# Minibinder design against a Cocleimonas phosphohistidine phosphatase

Target, phosphohistidine phosphatase from Cocleimonas: MKTIYLARHAKSSWNSNAETDFDRPLSSRGEADAKRVGEEMLNRGWLPQKAISSPAIRAKQTSKILCSELNYPIESIQWNSEIYSAYTVTLLHVLTNIDETIDSVMLLGHNPAMEDLLVHLCGFAETHQYKQSNGKLFTTANVVKINADVSWKNLMMHHADLTAMLRPKELDS

Starting binder: QSYPGGPNSPEYQAMKAEEMASVAPEAEANGETPEEVYAKRDILSDTDDMTEEELEAMRRFLAR

Co-folded model of the target and the binder:
């Protein structure tokens, strides 16, 4: 059984010195949300053996905050530039190329490809049940836990089970 | 590499073709690359909890 933690970067800032979208950093709210999400991942025992992330600054910052809370070595995070502005199939290929000795991964990236990947893996009916009242499924700083009873190489066409959705908004209730 | 989810598999190629087709009309209409279309879609999906001030900052950033 393989475990996948799909994570979207936390809320970014628009009032920064960044010259490009790639360099746009997290907001203060985004940093706080990422910290709370990382704390809750630790509390739940959501401990990926491998972390793979977009190197875009908002994604890099999110990954570093989450991994710090999880006691995952920052230097061990795998930065993959293809995740920035990826197609959904690109993200799926990243997963299918994981070493088969790895049983759990965190993949941190950007919508729409991250949300489309979630729907591809778990299916419309299953994912629809997790939509918020505003109709949104996979918003910033969300982490979803997925289980797949196949090898990484066979993941593409196999149904995976959505087991939980972690959202920072729901942690304050 | 040749495996069911690999870049040479029929399943991968079909999924890639569907995704490319989904952005091609917008990319052509706007004179954008597919990558620029996807970056814009990430930006626009992140607007739910924005104040009016944040929305204005986003618009200024995008106009640069």
């Amino acid at each position: 059984m393989k475990t996948i933690y799909l994570a979207r970067h936390a809320k970014s800032s628009w009032n920064s010195n960044a010259e490009t979208d790639f360099d746009r950093p997290l907001s203060s709210r985004g940093e706080a949300d990422a910290k709370r999400v990382g704390e809750e991942m630790l509390n739940r025992g959501w401990l990926p053996q491998k972390a793979i992330s977009s190197p875009a600054i908002r994604a890099k910052q999110t990954s570093k905050i989450l991994c710090s809370e999880l006691n995952y070595p920052i230097e061990s995070i795998q930065w993959n530039s293809e995740i920035y502005s990826a197609y959904t199939v690109t993200l799926l290929h990243v997963l299918t190329n994981i070493d088969e000795t790895i049983d759990s991964v965190m993949l941190l990236g950007h919508n729409p490809a991250m949300e489309d990947l979630l729907v591809h893996l778990c299916g419309f009916a299953e994912t629809h049940q997790y939509k918020q009242s505003n109709g949104k499924l996979f918003t910033t700083a969300n982490v979803v836990k997925i289980n797949a009873d196949v090898s990484w190489k066979n993941l593409m066409m196999h149904h995976a089970d959505l087991t939980a959705m972690l959202r920072p908004k729901e942690l304050d209730s | 590499q040749s495996y069911p989810g690999g870049p040479n598999s029929p399943e991968y190629q079909a999924m890639k073709a569907e995704e490319m087709a989904s952005v091609a009309p917008e990319a052509e209409a706007n004179g954008e690359t597919p990558e620029e279309v996807y970056a814009k879609r990430d930006i626009l999906s992140d607007t739910d909890d924005m104040t009016e001030e944040e929305l204005e900052a986003m618009r200024r950033f995008l106009a640069r």

All structures and binding effects described here come from computer modelling, not from measurement.

1. E11G+E54T. The binder's Glu11, in helix 1, rests against target Met157, and Glu54, in helix 3, forms a salt bridge with target Lys11. Together the mutations are predicted to be neutral, so the starting design remains the current lead. Gly11 only grazes target Met156, and Thr54 target Trp14. Binder Asp46 takes over the bridge to Lys11, which may offset the loss.

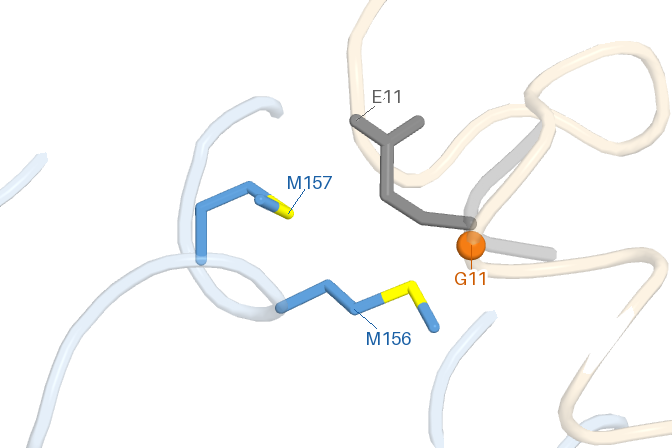
E11G near target Met156 and Met157, with the old side chain in gray, the new one in orange and target residues in blue. In every panel, a dashed line is a polar contact in that particular model; a bond that most other predictions lack is treated as absent in the text.

2. E19I. Glu19, in helix 1, lies against target Tyr87 and Thr88 and hydrogen-bonds to the Thr88 side chain and the backbone of Thr88 and Val89. Predicted affinity is lower, and the mutant is dropped. The model cannot place it reliably on the target. The carboxylate probably caps the start of a target helix, which a hydrocarbon side chain cannot do.

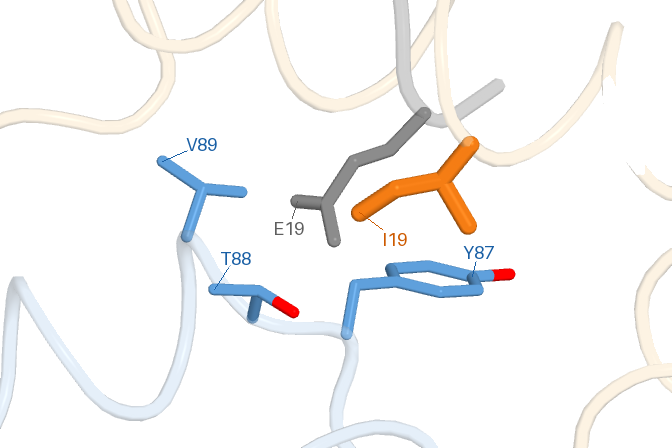
E19I beside target Tyr87, Thr88 and Val89.

3. G5A. Gly5, in the binder's opening loop, brushes target His93, Thr96 and Met156. The mutation is predicted to be tolerated but brings no gain, and is not kept. Ala5 meets target Lys153 while binder Tyr3 lets go of it, apparently an even trade.

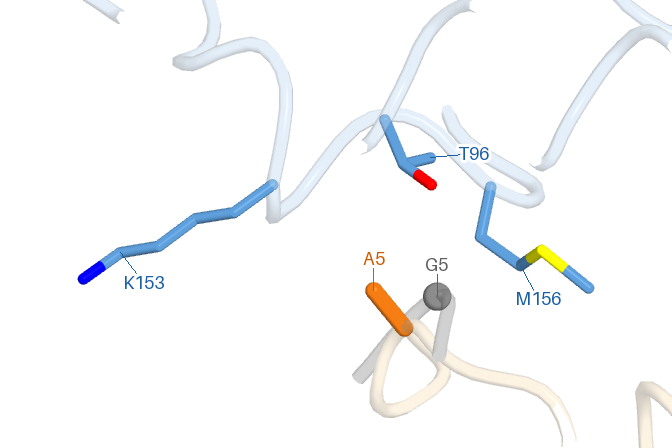
G5A with target Thr96, Lys153 and Met156.

4. Y38E+D46Y. Both positions are in helix 2, where Tyr38 sits against target Tyr87 and Pro112, and Asp46 against target Thr140. The mutant is far less likely to bind, by the model, and is discarded. No dependable complex emerges. A charge against nonpolar rings could be responsible, as could a bulky ring replacing an acid near the target's basic residues.

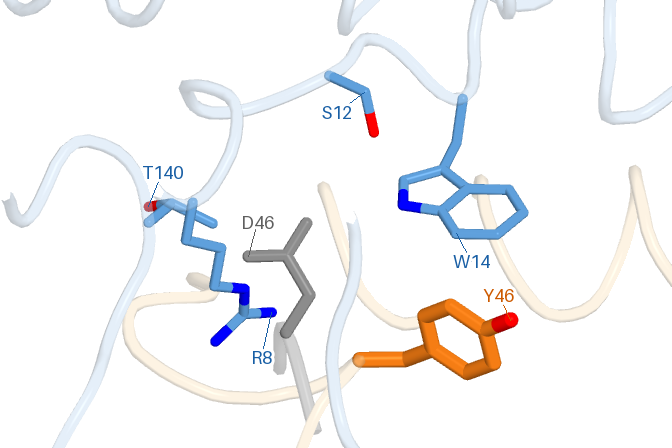
D46Y with target Arg8, Ser12, Trp14 and Thr140.

5. M20Q+S45A. Met20, in helix 1, touches target Tyr87, and Ser45, in helix 2, hydrogen-bonds to target Arg8. Predicted affinity is about the same, and the current lead stands. Gln20 still reaches Tyr87, the Ala45 backbone bonds to target Lys136, and binder Asp46 pairs with Arg8. Neither original side chain seems essential here.

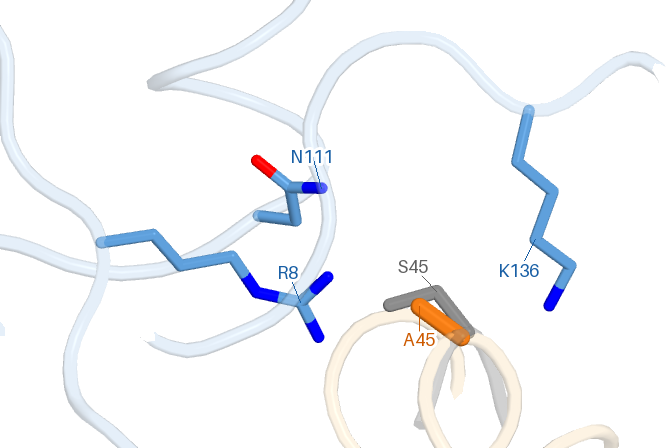
S45A among target Arg8, Asn111 and Lys136.

6. E19A+S45Q. This mutant replaces Glu19, with its hydrogen bonds to target Thr88 and Val89, and Ser45, the partner of target Arg8. The pair is predicted to be deleterious and is set aside. Ala19 makes no lasting contact, while Gln45 hydrogen-bonds to target Asn111 and, through its backbone, to Lys136. Given mutant 2, losing Glu19 is the likelier cause, although Gln45 is not tested alone.

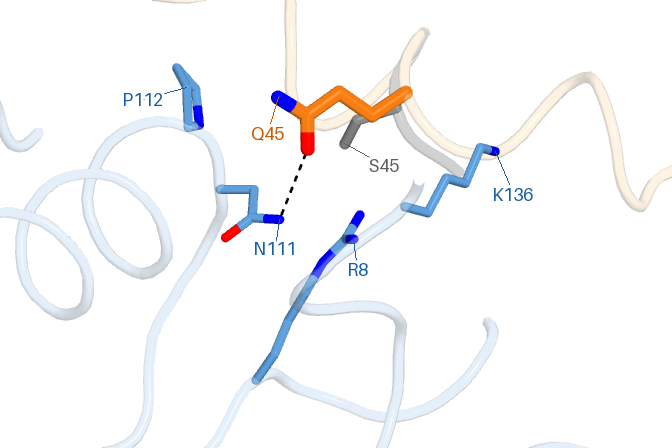
S45Q among target Arg8, Asn111, Pro112 and Lys136.

7. Y3F+R60N. Tyr3, in the opening loop, leans on target Lys153, and Arg60, in helix 3, skims target Asn15. The combination is predicted to be neutral and is not adopted. Phe3 keeps the Lys153 contact and Asn60 has no regular partner, suggesting that the tyrosine hydroxyl and the arginine add little in this design.

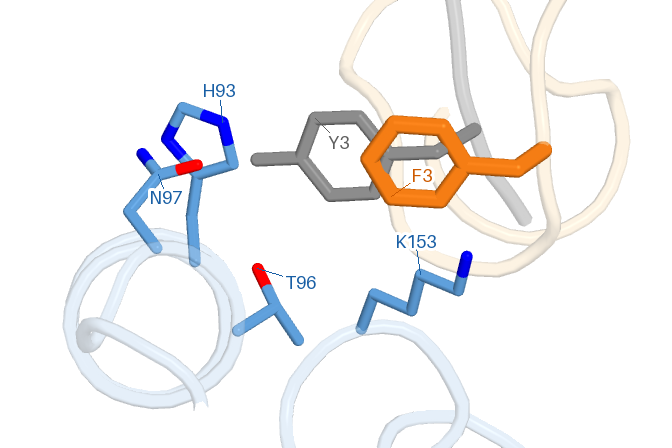
Y3F with target His93, Thr96, Asn97 and Lys153.

8. A39Q+D42E. In helix 2, Ala39 lightly contacts target Ser85. Asp42 forms salt bridges with target Arg8 and Arg58 and hydrogen bonds with His9, His110 and the Asn111 backbone. Predicted affinity is higher, and this mutant becomes the current lead. Gln39 grazes target Tyr84 and Ser85. Glu42 lies against Tyr84, Ser85 and His110 and hydrogen-bonds to Ser85, while binder Ser45 picks up Asn111. Longer side chains may fit this polar pocket better, but the contacts do not clearly explain the gain: Glu42 lacks the old salt bridges here and approaches the like-charged target Asp21. Neither mutation can be credited alone.

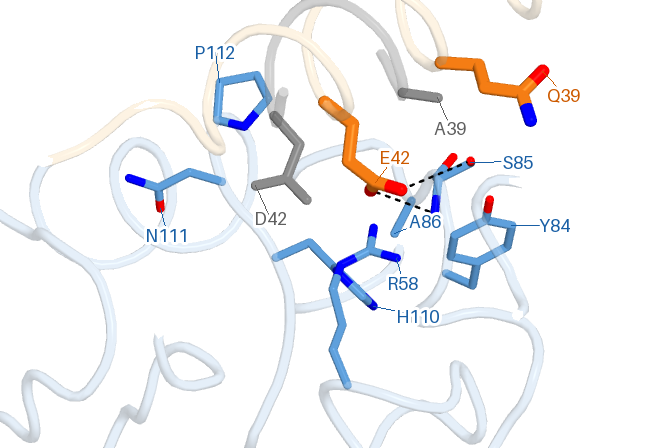
D42E and A39Q with target Arg58, Tyr84, Ser85, Ala86, His110, Asn111 and Pro112.

9. E19S. In the current lead, Glu19 still hydrogen-bonds to target Thr88 and Val89 and touches Tyr87. Serine is predicted to be damaging, so glutamate stays. Ser19 retains only the Tyr87 contact. Together with the isoleucine and alanine mutants, this suggests that the site needs both reach and a hydrogen-bond acceptor.

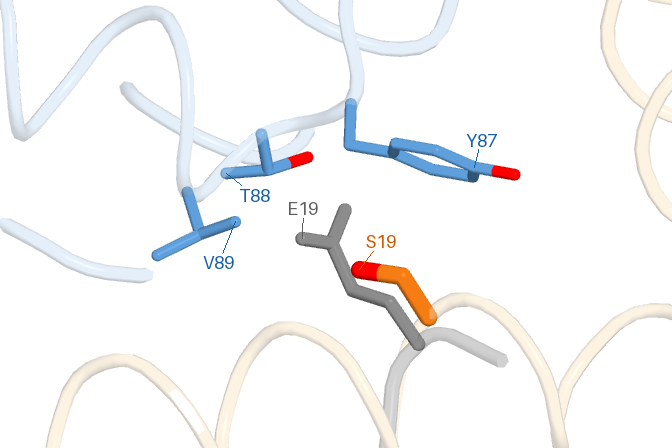
E19S beside target Tyr87, Thr88 and Val89.

10. E42D+F61P. Glu42 contacts target Tyr84, Ser85 and His110, while Phe61, in helix 3, covers target Trp14, Ala18, Thr20, Asp21 and Arg24. Predicted affinity is much lower, and neither mutation is retained. Asp42 engages Arg58 and His110, but Pro61 has no stable contact, and binder Ala57 leaves Trp14. Since the starting design also has Asp42, the larger cost probably comes from proline, which removes the aromatic ring and can disrupt the helix.

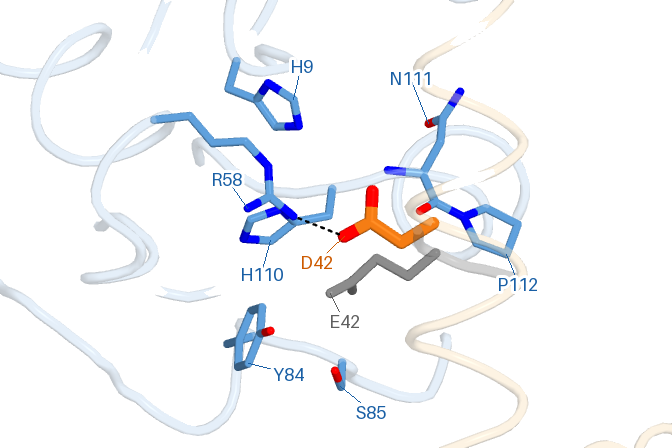
E42D with target His9, Arg58, Tyr84, Ser85, His110, Asn111 and Pro112.

11. D46K+F61I. In the current lead, Asp46 forms salt bridges with target Arg24 and Arg58 and hydrogen bonds with Ser12 and Trp14. Phe61 occupies the patch around target Trp14. The mutant is predicted to be strongly deleterious and is rejected. The model finds no convincing binding arrangement. Lysine would face positive charges, and isoleucine lacks a flat ring to lay against tryptophan, so either or both could be at fault.

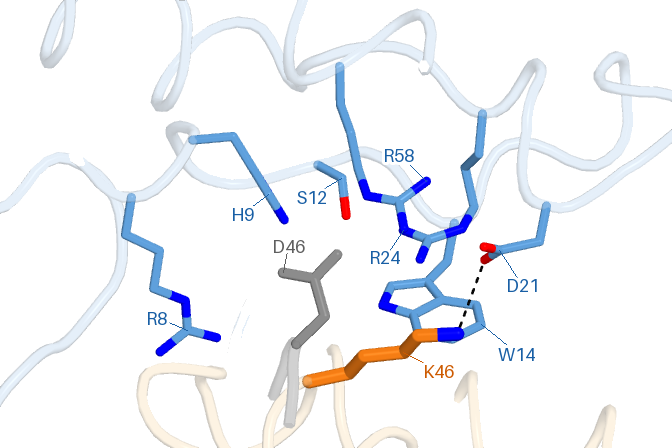
D46K with target Arg8, His9, Ser12, Trp14, Asp21, Arg24 and Arg58.

12. K16L. Lys16, in helix 1, lies against target Val89. The mutation is predicted to be beneficial and joins the current lead. Leu16 contacts both Val89 and target Tyr87, and binder Tyr38 regains target Pro112. Leucine likely suits this nonpolar surface because it covers it without bringing a charge along.

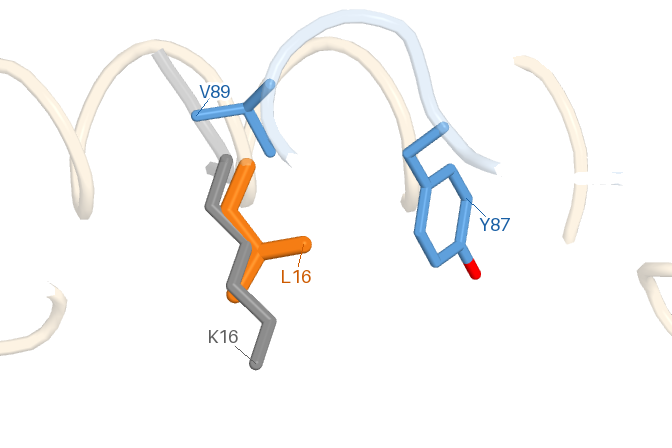
K16L against target Tyr87 and Val89.

13. Y38M. Tyr38, in helix 2, rests on target Ala86, Tyr87 and Pro112. By the model, the mutant is more likely to bind, and it takes over as the current lead. Met38 sits against target Ser85 and Pro112, while binder Val23 now reaches Tyr87 and Gln39 settles against Tyr84. A slimmer, flexible side chain may let its neighbours fit more closely while preserving the nonpolar character that Glu38 lacked in mutant 4.

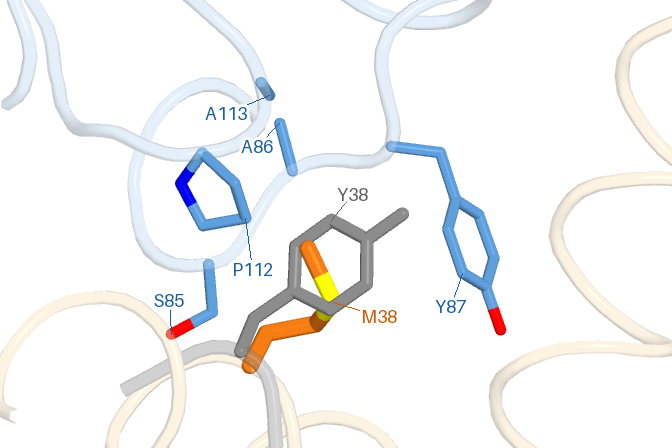
Y38M with target Ser85, Ala86, Tyr87, Pro112 and Ala113.

14. Y3F+E54D. Tyr3 now touches target Thr96 and Lys153, and Glu54 pairs with target Lys11. Predicted affinity drops, leaving the current lead unchanged. Asp54 keeps the salt bridge, but Phe3 only brushes Lys153, and binder Met15, Met20 and Gln39 lose contact with target Met156, Tyr87 and Tyr84, respectively. Both positions tolerated change in mutants 1 and 7, so the cost may depend on the background and cannot be assigned to either.

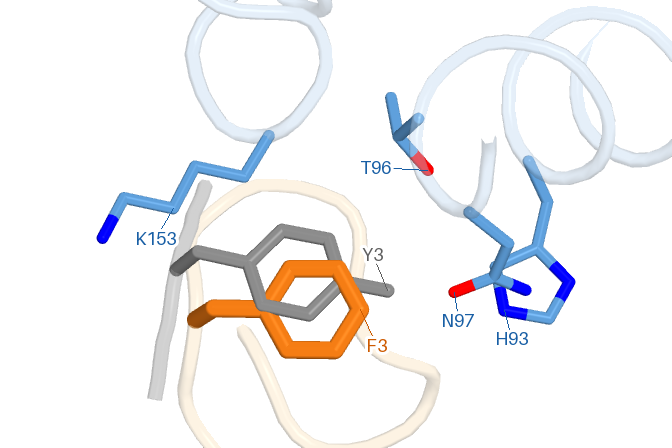
Y3F alongside target His93, Thr96, Asn97 and Lys153.

15. E52P+R60A. Glu52 and Arg60 are both in helix 3, and neither consistently touches the target in the current lead. The pair is predicted to be advantageous and is carried forward. The new residues also stay clear of the target, though binder Glu42 gains a hydrogen bond to the target's Asn111 backbone. Direct contacts do not explain the result. Proline may steady the start of the helix and alanine is a good helix former, but their effects are not separated.

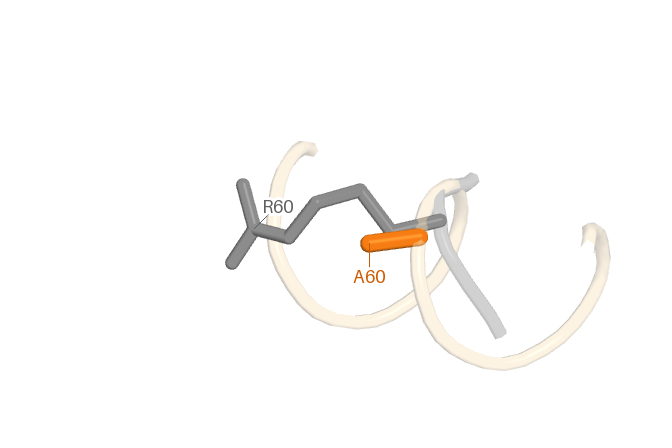
R60A, with no target residue close enough to be drawn.

16. G6D+A27M. Gly6, in the opening loop, and Ala27, in helix 1, have no persistent target contacts. Predicted affinity is essentially unchanged, and the current lead is kept. Neither new side chain engages the target, which probably accounts for the result, although binder Pro4 now meets target Met156 and Met157.

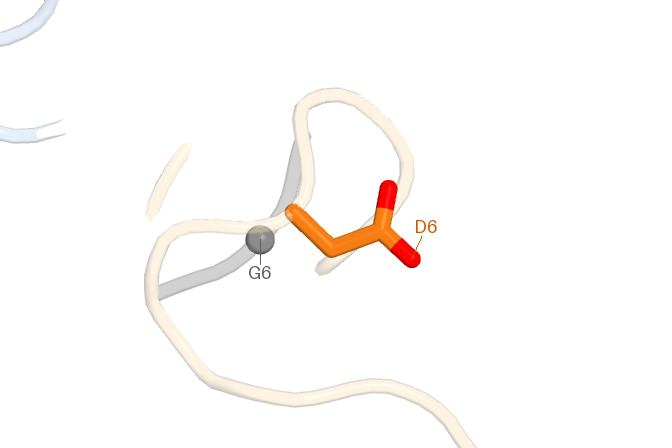
G6D, with no target residue near enough to be shown.

The best design is mutant 15, which carries K16L+Y38M+A39Q+D42E+E52P+R60A. Its predicted affinity is much higher than that of the starting design, and the model is confident of its interface.

Final binder: QSYPGGPNSPEYQAMLAEEMASVAPEAEANGETPEEVMQKREILSDTDDMTPEELEAMRAFLAR

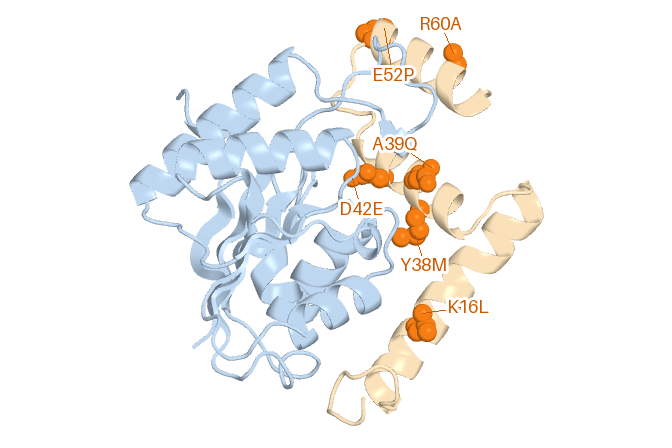
The final complex, with the target in pale blue, the binder in pale orange and side chains that differ from the start as orange spheres.

For this target, the predictions favor a glutamate at binder position 19, hydrogen-bonded to target Thr88 and Val89 and surrounded by nonpolar side chains. Binder Tyr12, Met15, Leu16, Met20 and Val23 cover the surface formed by target Tyr87, Val89, Leu92, His93 and Met156. Leucine is preferred to lysine at 16, and methionine to tyrosine at 38, beside target Pro112.

They also favor acids facing the target's basic pocket. In the final model, binder Glu42 pairs with target Arg8 and Arg58, Asp46 pairs with Arg8, and nearby Gln39 hydrogen-bonds to Tyr84 and Ser85. Target Trp14 is covered by the binder's aromatic Phe61, together with Ile43, Met50 and Met58. Away from the interface, Pro52 and Ala60 are favored as a pair.

The changes to avoid are short or nonpolar residues at 19 and, on the evidence of double mutants only, an acid at 38, a basic or bulky residue at 46, loss of the ring at 61, and Phe3 combined with Asp54.